# Reading the interface of a minibinder and a plant peptidylprolyl isomerase

The target, a peptidylprolyl isomerase from Mesangiospermae: MKASLLFLFLLGCTLIYAKTTKDVTELQIGVTGRPASCDIQAHKGDRIKVHYRGKLTDGTVFDSSFERGDPIEFELGAGQVIKGWDQGLLGMCVGEKRKLKIPAKLGYGPQGSPPTIPGGATLIFDTELVSVNGKPSSGGNSNDVDDSEL

The starting minibinder, 92 residues long: MKLDLDLSEEEVKEIVEEIREKYGLSEEMAENIVKLILKFKEYYKNNPDILDSIEEKIKEAKEDKEKYGNAMQIRAPGYELLLVLKELLKER

Computed backbone of the complex, before any changes:
């Protein structure tokens, strides 16, 4: 009987303000920027270039292509990147910006990628599609690489 | 091997500046790399084979870069962190 009371106290203490709130169980896709037109879209099998910033749920940035000036290039839907990217970037317009919240099962799993990514981590990626098959944005929606100024 | 990452505030500032210059990173990104390394200090202490694992991961990332280009960074995230960590552990 008394052990149950101890569990209730521990549960009550964790409810005050545990910052566990950013974990997700399924992929969440938010469009954070739209080009003026969507002339070119990424489909499965396309070679795409993507700028990104990757964060853990506590806000720690573990990688970013923006500071290097070198977008990542890969074949979409081919398993060259984590599953959350292969799923979350489908249909993206050139010049579009997306925020992806990726559960561990679509990221690096329960094992993570130590020392950088702890096991079970939810990942947050800010992404921007630069080109599809070498084709950049067709209009005045040039890459806004300086919007990271805060 | 000594895996003690007890860095003074002054040593942290020096390392952050070296990272900025060597890899062309922002001060914020360089600080985040050092913070992440220090956050996992106990992990490194309890895993004495960490240098062998880091070198293997770096070797794989270089091979993947030739095969997939920069996509390797999403397969093995934090390539710059691995390079910094290797330097810190070998020089300490």
């Amino acid at each position: 009987m008394k052990a149950s009371l101890l569990f209730l106290f521990l549960l009550g203490c964790t409810l005050i303000y545990a910052k566990t709130t950013k974990d997700v169980t399924e992929l969440q896709i938010g469009v954070t920027g739209r080009p003026a037109s969507c002339d070119i879209q990424a489909h499965k099998g396309d070679r795409i270039k993507v700028h990104y910033r990757g964060k853990l749920t506590d806000g720690t940035v573990f990688d970013s292509s923006f500071e290097r000036g070198d977008p990542i290039e890969f074949e979409l839907g081919a398993g060259q990147v984590i599953k959350g990217w292969d799923q979350g970037l489908l249909g993206m317009c050139v010049g579009e910006k997306r925020k992806l919240k990726i559960p561990a099962k679509l990221g690096y799993g329960p094992q993570g990628s130590p020392p950088t990514i702890p096991g079970g981590a939810t990942l947050i990626f800010d992404t921007e599609l630069v080109s599809v098959n070498g084709k950049p944005s067709s209009g005045g929606n040039s890459n806004d690489v300086d919007d990271s100024e805060l | 091997m000594k895996l003690d990452l007890d860095l003074s505030e002054e040593e942290v500032k020096e390392i952050v500046e070296e990272i900025r210059e060597k890899y062309g990173l922002s001060e914020e990104m360089a600080e985040n790399i050092v913070k992440l390394i220090l956050k996992f200090k106990e992990y490194y202490k309890n895993n004495p084979d960490i240098l062998d694992s880091i070198e293997e991961k770096i070797k794989e990332a270089k091979e993947d870069k030739e095969k997939y280009g920069n996509a390797m960074q999403i397969r093995a995230p934090g390539y710059e962190l691995l390079l910094v960590l290797k330097e810190l552990l070998k020089e300490r």

The site on the target includes a hydrophobic cluster of Y52, F62, I72, V81, I82, W85 and Y108. The target also presents a proline-rich loop from S113 to P118, and polar residues including D58, T60, D63, E67 and R68.

All structures and binding outcomes here are computed, not measured. Each variant is compared with the incumbent, the best design so far. Residues belong to the binder unless marked as the target's.

## 1. S26Y and M29V

Will S26Y and M29V let the binder engage the target more strongly? No, the prediction is weaker binding.

In the incumbent, loop residue S26 rests against target E67, while M29 in helix 2 lies across target V61, F62 and D63. Valine may be too short to cover that patch, but the variant has no reliable modelled position to confirm this.

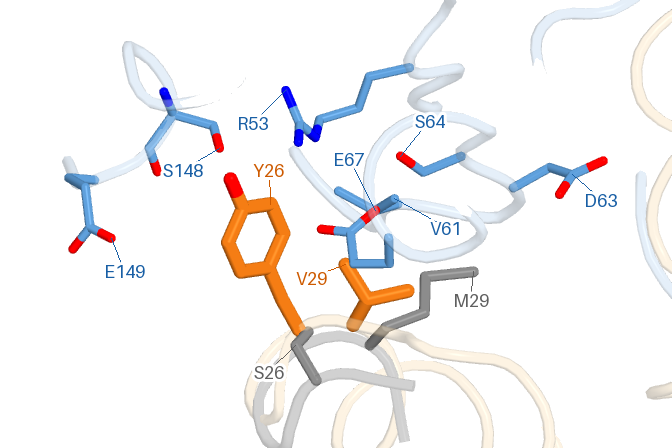
M29V and S26Y overlaid on the earlier pose, with old side chains gray, new ones orange and target residues, including V61, D63 and E67, blue. The close-ups each come from a single predicted structure, whose polar contacts are dashed; the text follows the consensus of the predictions, so the two can differ.

## 2. F40L and R75Q

Could F40L and R75Q weaken the interaction? Yes, they are predicted to weaken it.

F40 in helix 2 meets target P115 and P118, and R75 in helix 4 hydrogen-bonds to the backbone of target G79 and Q80. The variant's placement is uncertain, but losing either the aromatic face or arginine's reach could be costly.

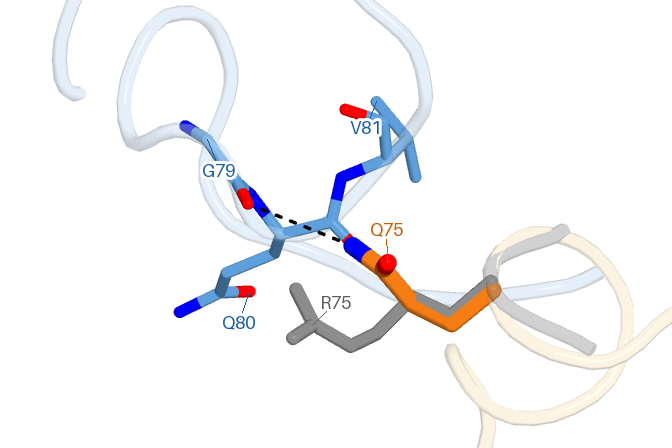
R75Q beside target G79, Q80 and V81.

## 3. Y68F and E80K

Assume Y68F and E80K are introduced. Is binding predicted to drop? Yes, it is.

Y68 in helix 3 leans on target Q80. E80 in helix 5 forms a salt bridge with target R68, though it also lies near the like-charged target D63. Lysine might repel that arginine, but without a dependable structure the cause remains open.

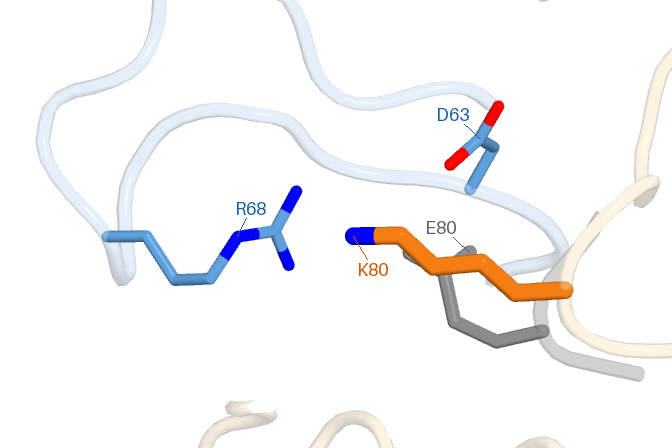
E80K with target D63 and R68.

## 4. Y43A and P77Y

Will Y43A and P77Y tighten the binder's hold? No, predicted binding is far weaker.

Y43 in helix 2 touches target P114. Loop residue P77 nestles among target F62, Y108, S113 and I117, and its backbone hydrogen-bonds to target T116. Tyrosine is plausibly too bulky here, while alanine strips away the ring at 43. No clear binding arrangement emerges.

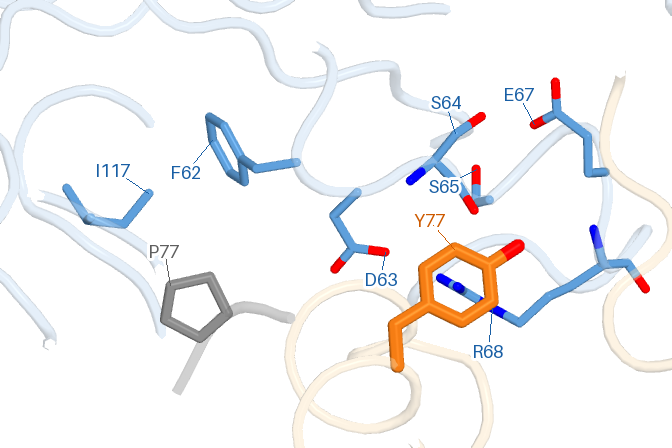
P77Y overlaid on the earlier pose, near target F62, D63 and I117.

## 5. M29F, L36P and L82E

Could M29F, L36P and L82E weaken the interaction? Yes, the predicted loss is large.

Alongside M29 in helix 2, L36 covers target T60 and F62, while L82 in helix 5 meets target P115. Proline may disrupt the helix, and glutamate puts a charge against a nonpolar ring. The variant cannot be placed reliably, and phenylalanine's share is unknown.

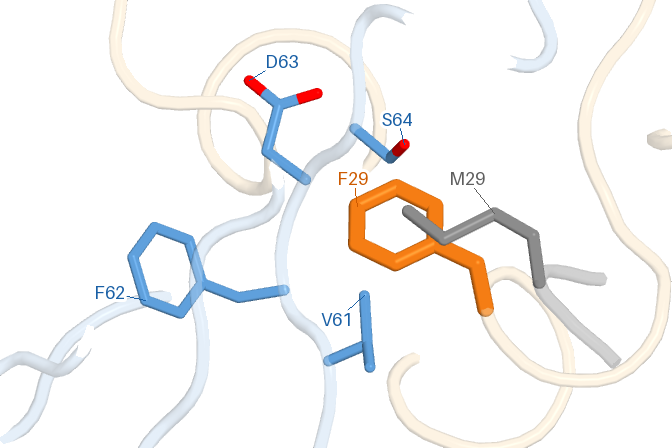
M29F overlaid on the earlier pose, beside target V61, F62, D63 and S64.

## 6. K39R and S53V

Assume K39R and S53V are made. Is binding predicted to drop? No, it is predicted to rise sharply, and this variant becomes the incumbent.

In helix 2, R39 keeps lysine's salt bridge to target D58 and adds hydrogen bonding and packing with target T60, probably helped by its broad guanidinium group. V53 in helix 3 grazes target P114, where serine had no steady contact. Elsewhere, N70 gains hydrogen bonds to the backbone of target P71 and E73. Neither edit can be credited alone.

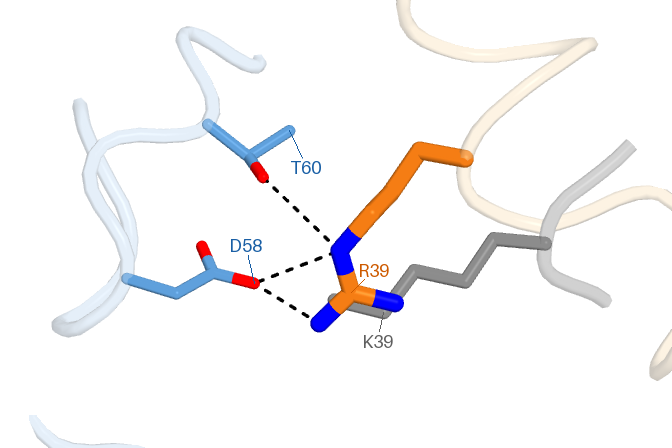
K39R with target D58 and T60.

## 7. S26E, L36E and R75P

Will S26E, L36E and R75P let the binder engage more strongly? No, it is predicted to engage far less strongly.

The variant's position is unresolved, but each edit carries a risk. E26 could repel target E67, and E36 brings charge to the contact with target F62. Proline cannot donate R75's hydrogen bonds to the target backbone.

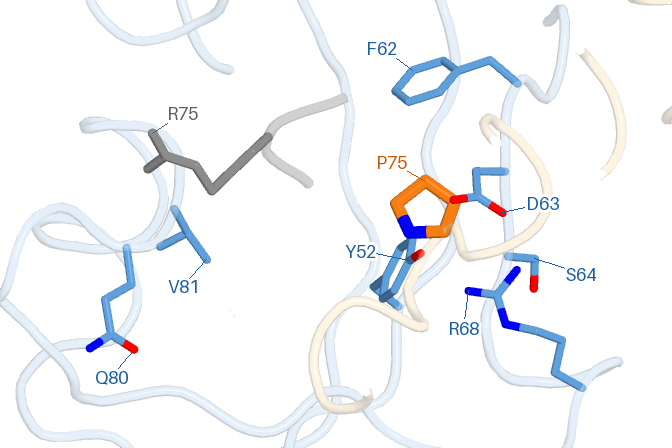
R75P overlaid on the earlier pose, with target residues including Y52, Q80 and V81.

## 8. R39L and L82V

Could R39L and L82V weaken the interaction? Yes, modelled binding weakens greatly.

Leucine cannot reproduce R39's polar bonds to target D58 and T60, and valine at 82 may fall short of target P115. Both explanations rest on the incumbent, since the variant yields no trustworthy complex.

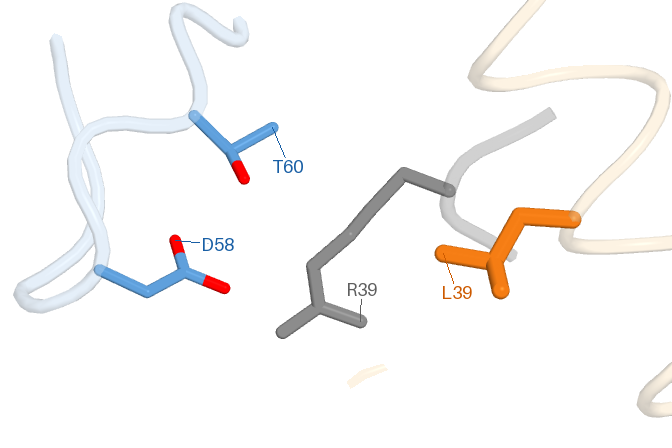
R39L overlaid on the earlier pose, near target D58 and T60.

## 9. E66K and Q73F

Suppose E66K and Q73F are introduced. Is binding predicted to drop? No, it is predicted to rise, and both edits pass into the new incumbent.

Position 66 in helix 3 has no steady target contact before or after. In helix 4, F73 lies against target R68, as glutamine did, and a flat ring may suit arginine better. I54 also gains contact with target P115. These changes do not reveal which edit matters.

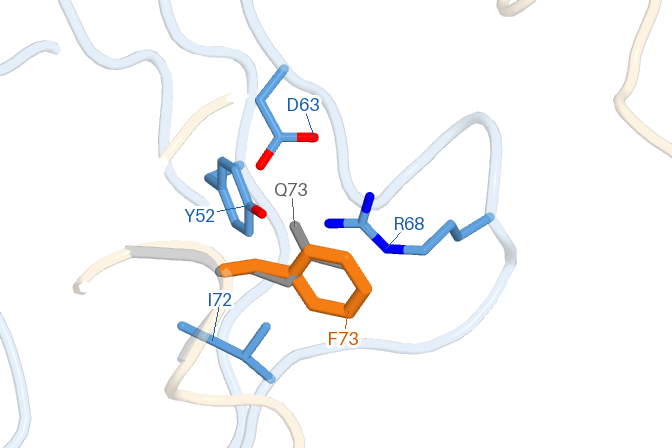
Q73F among target Y52, D63, R68 and I72.

## 10. I74S and L82F

Will I74S and L82F strengthen the binder's hold? No, the computed hold is far weaker.

I74 in helix 4 sits among target Y52, I72, V81, I82 and W85, with a backbone hydrogen bond to target Y108. Of these partners, serine keeps only target V81; it also bonds to the backbone of target Q80, and the binder shifts. F82 still meets target P115, so lost hydrophobic packing at 74 is the likelier cause.

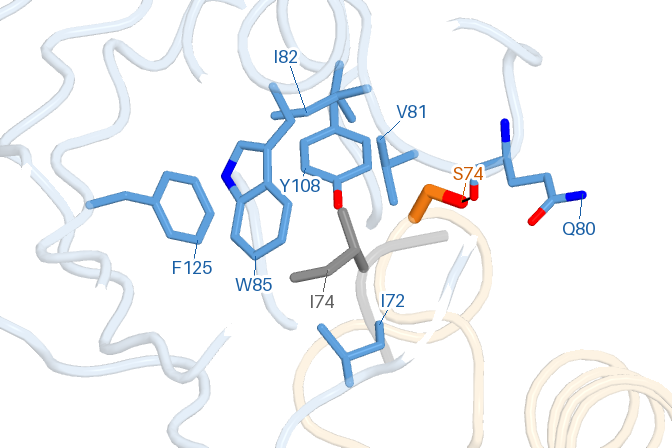
I74S with target residues including I72, Q80, V81, W85 and Y108.

## 11. A76I and E80F

Could A76I and E80F weaken the interaction? Unlikely; predicted binding stays similar, and the incumbent remains.

Loop position 76 makes no steady target contact with either side chain. F80 gives up the salt bridge to target R68 but also removes a negative charge near target D63, and these effects may cancel.

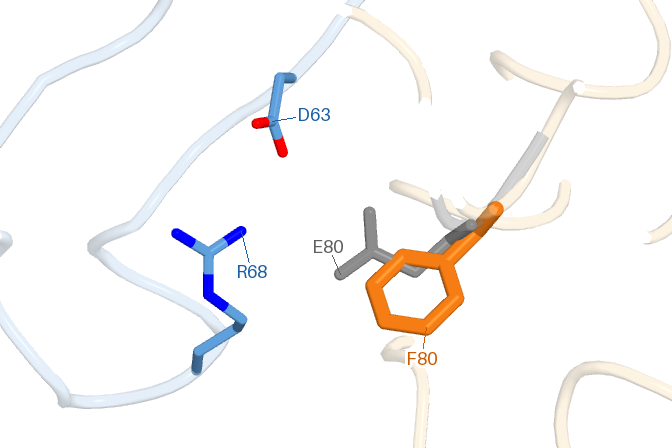
E80F with target D63 and R68.

## 12. I74M and P77Y

Assume I74M and P77Y are introduced. Is binding predicted to drop? Yes, steeply.

Both edits alter residues seated in the target's hydrophobic cluster, and no convincing placement results. Flexible methionine may fit less snugly than isoleucine. P77Y again accompanies a large loss, which suggests crowding without isolating it.

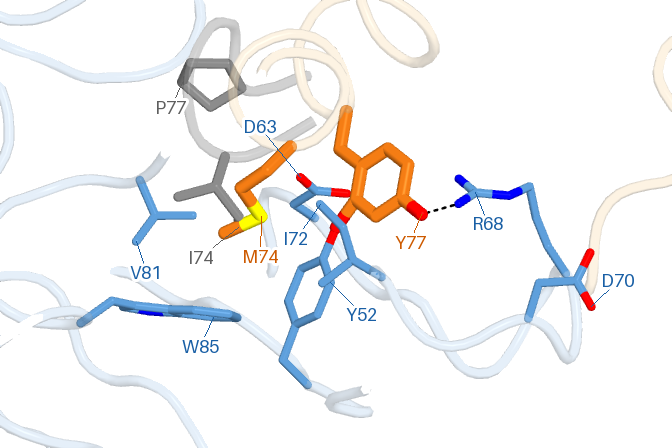
I74M and P77Y with target residues including Y52, I72, V81 and W85.

## 13. E28H and R39S

Will E28H and R39S let the binder engage more strongly? No, far less strongly, according to the prediction.

In the incumbent, E28 in helix 2 touches target E67 despite their like charges, and R39 hydrogen-bonds to target T60 and rests against it. Neither replacement keeps a steady contact. Any relief from repulsion seems outweighed by those losses, and R75 also loses its bond to the backbone of target Q80.

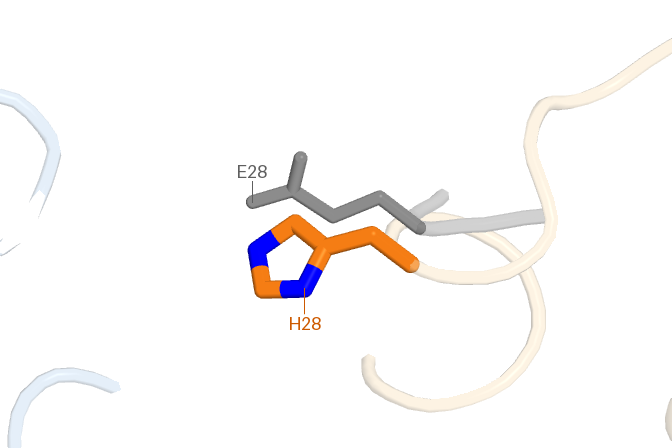
E28H with the old binder overlaid on the new pose and no target residue close enough to draw.

## 14. E28N and R39N

Could E28N and R39N weaken the interaction? Yes, they are expected to weaken it.

N28 only brushes target E67. N39 hydrogen-bonds to target D58 but lacks arginine's contacts with target T60. Keeping a polar link may explain why this loss is milder than with serine or leucine at 39, although the accompanying edits differ.

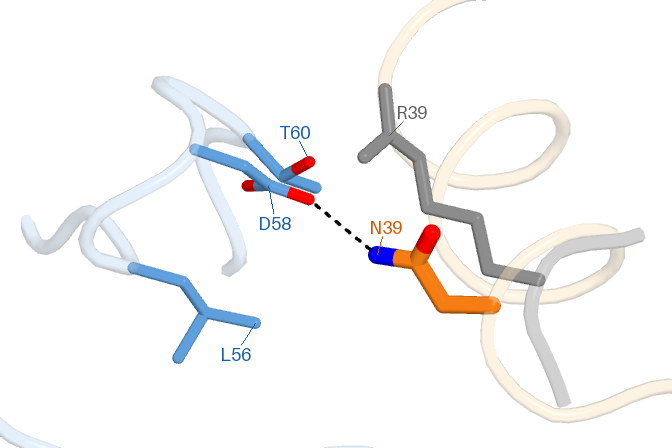
R39N near target L56, D58 and T60, with the old binder overlaid on the new pose.

## 15. P77V, L81K and L85F

Suppose P77V, L81K and L85F are made. Is binding predicted to drop? Yes, by a wide margin.

V77 touches only target T116, giving up proline's seat against target F62 and Y108. In helix 5, K81 trades leucine's contact with target T116 for a salt bridge to target D63 and a hydrogen bond to the backbone of target F62, while F85 settles against target P115 and T116. These gains apparently cannot offset the losses, which include R39's hold on target T60.

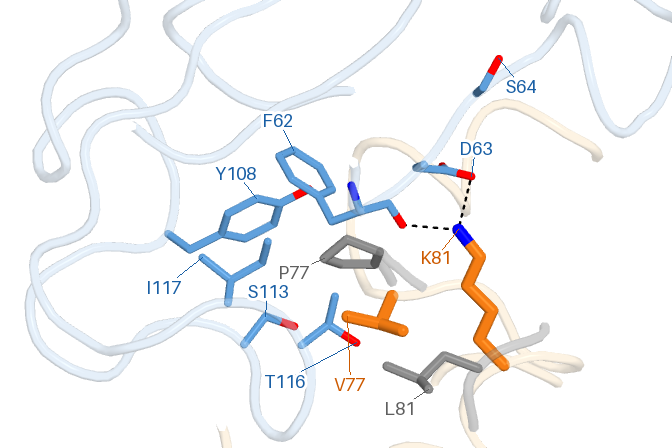
P77V and L81K with target residues including F62, D63, Y108 and T116.

## 16. A76I, E80F and L81Q

Will A76I, E80F and L81Q let the binder engage more strongly? Yes, predicted binding is stronger, and the variant becomes the incumbent.

Q81 preserves leucine's packing against target T116 and adds a hydrogen bond to it. I76 has no steady contact, and F80 just skims target R68. Since A76I and E80F together are neutral in variant 11, L81Q appears to supply the gain in this background, plausibly because its amide suits a polar threonine.

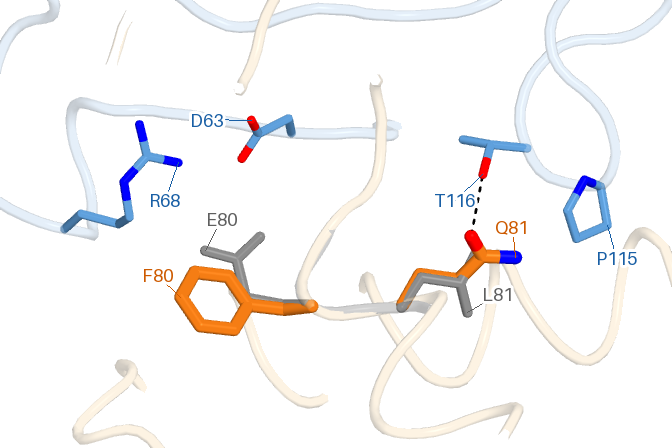
L81Q and E80F with target D63, R68, P115 and T116.

## 17. I54S and P77A

Could I54S and P77A weaken the interaction? Yes, the prediction is a severe weakening.

I54 in helix 3 gives target P115 a nonpolar partner, which serine would poorly replace. Alanine lacks the ring with which P77 fills its niche and restrains the loop. The variant's binding geometry is uncertain, but losses with large, branched and small replacements suggest that proline's particular shape matters.

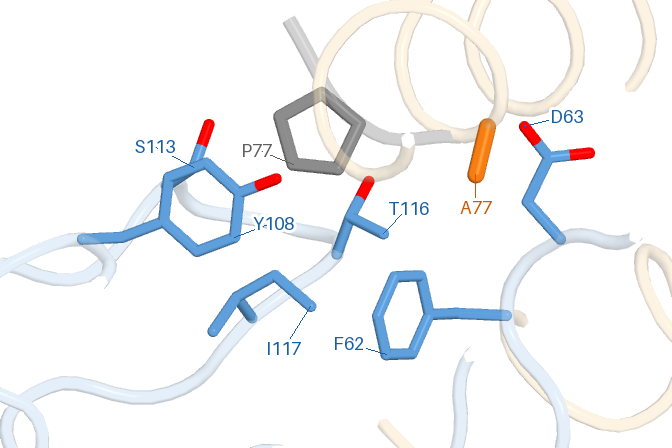
P77A overlaid on the earlier pose, near target F62, Y108, S113, T116 and I117.

## 18. S26H and Q81W

Assume S26H and Q81W are introduced. Is binding predicted to drop? Yes, it is predicted to fall.

W81 spreads over target P115 and T116 but loses glutamine's hydrogen bond, and H26 meets target E67 more loosely than serine does. Extra bulk seems a poor trade for that bond, though either edit could be responsible.

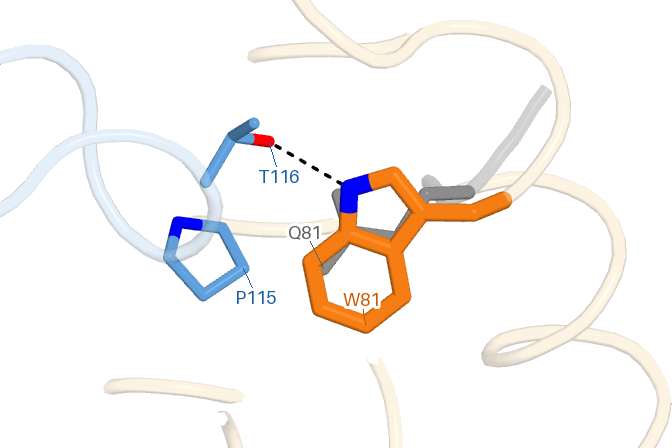
Q81W beside target P115 and T116.

## The resulting design

The best design overall is variant 16, which carries K39R, S53V, E66K, Q73F, A76I, E80F and L81Q. Its interface is confidently modelled, and it is predicted to bind far better than the starting design.

Its sequence: MKLDLDLSEEEVKEIVEEIREKYGLSEEMAENIVKLILRFKEYYKNNPDILDVIEEKIKEAKEDKKKYGNAMFIRIPGYFQLLVLKELLKER

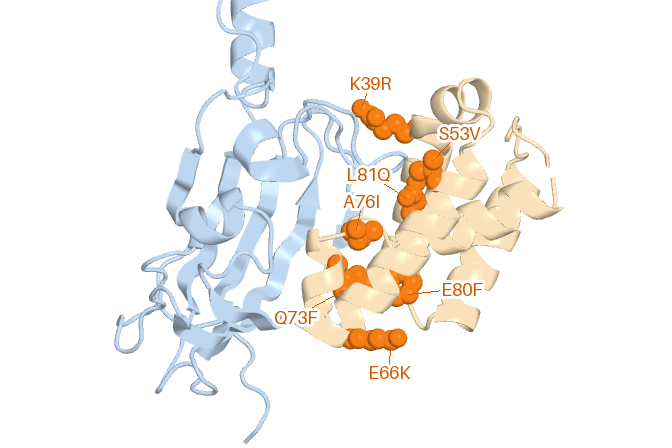
The whole final complex, with the target pale blue, the binder pale orange and side chains that differ from the start as orange spheres.

## What this target wants from a binder

The predictions favor isoleucine at 74 and proline at 77 against the target's hydrophobic cluster, with R75 bonding to the backbone of target G79 and Q80. They also favor nonpolar support: L36 on target F62, and F40, Y43, I54 and L82 along the target's proline-rich loop.

At the polar contacts, they favor side chains that can both pack and hydrogen-bond: arginine at 39 for target D58 and T60, and glutamine at 81 for target T116. Phenylalanine at 73 may help against target R68, while the salt bridge from position 80 appears dispensable.

Because the edits come in groups, most single-position lessons are inferences. With that caution, the predictions argue against reshaping 74 or 77, shortening 39 or 75, putting charge at 36 or 82, and introducing proline into the helices that meet the target.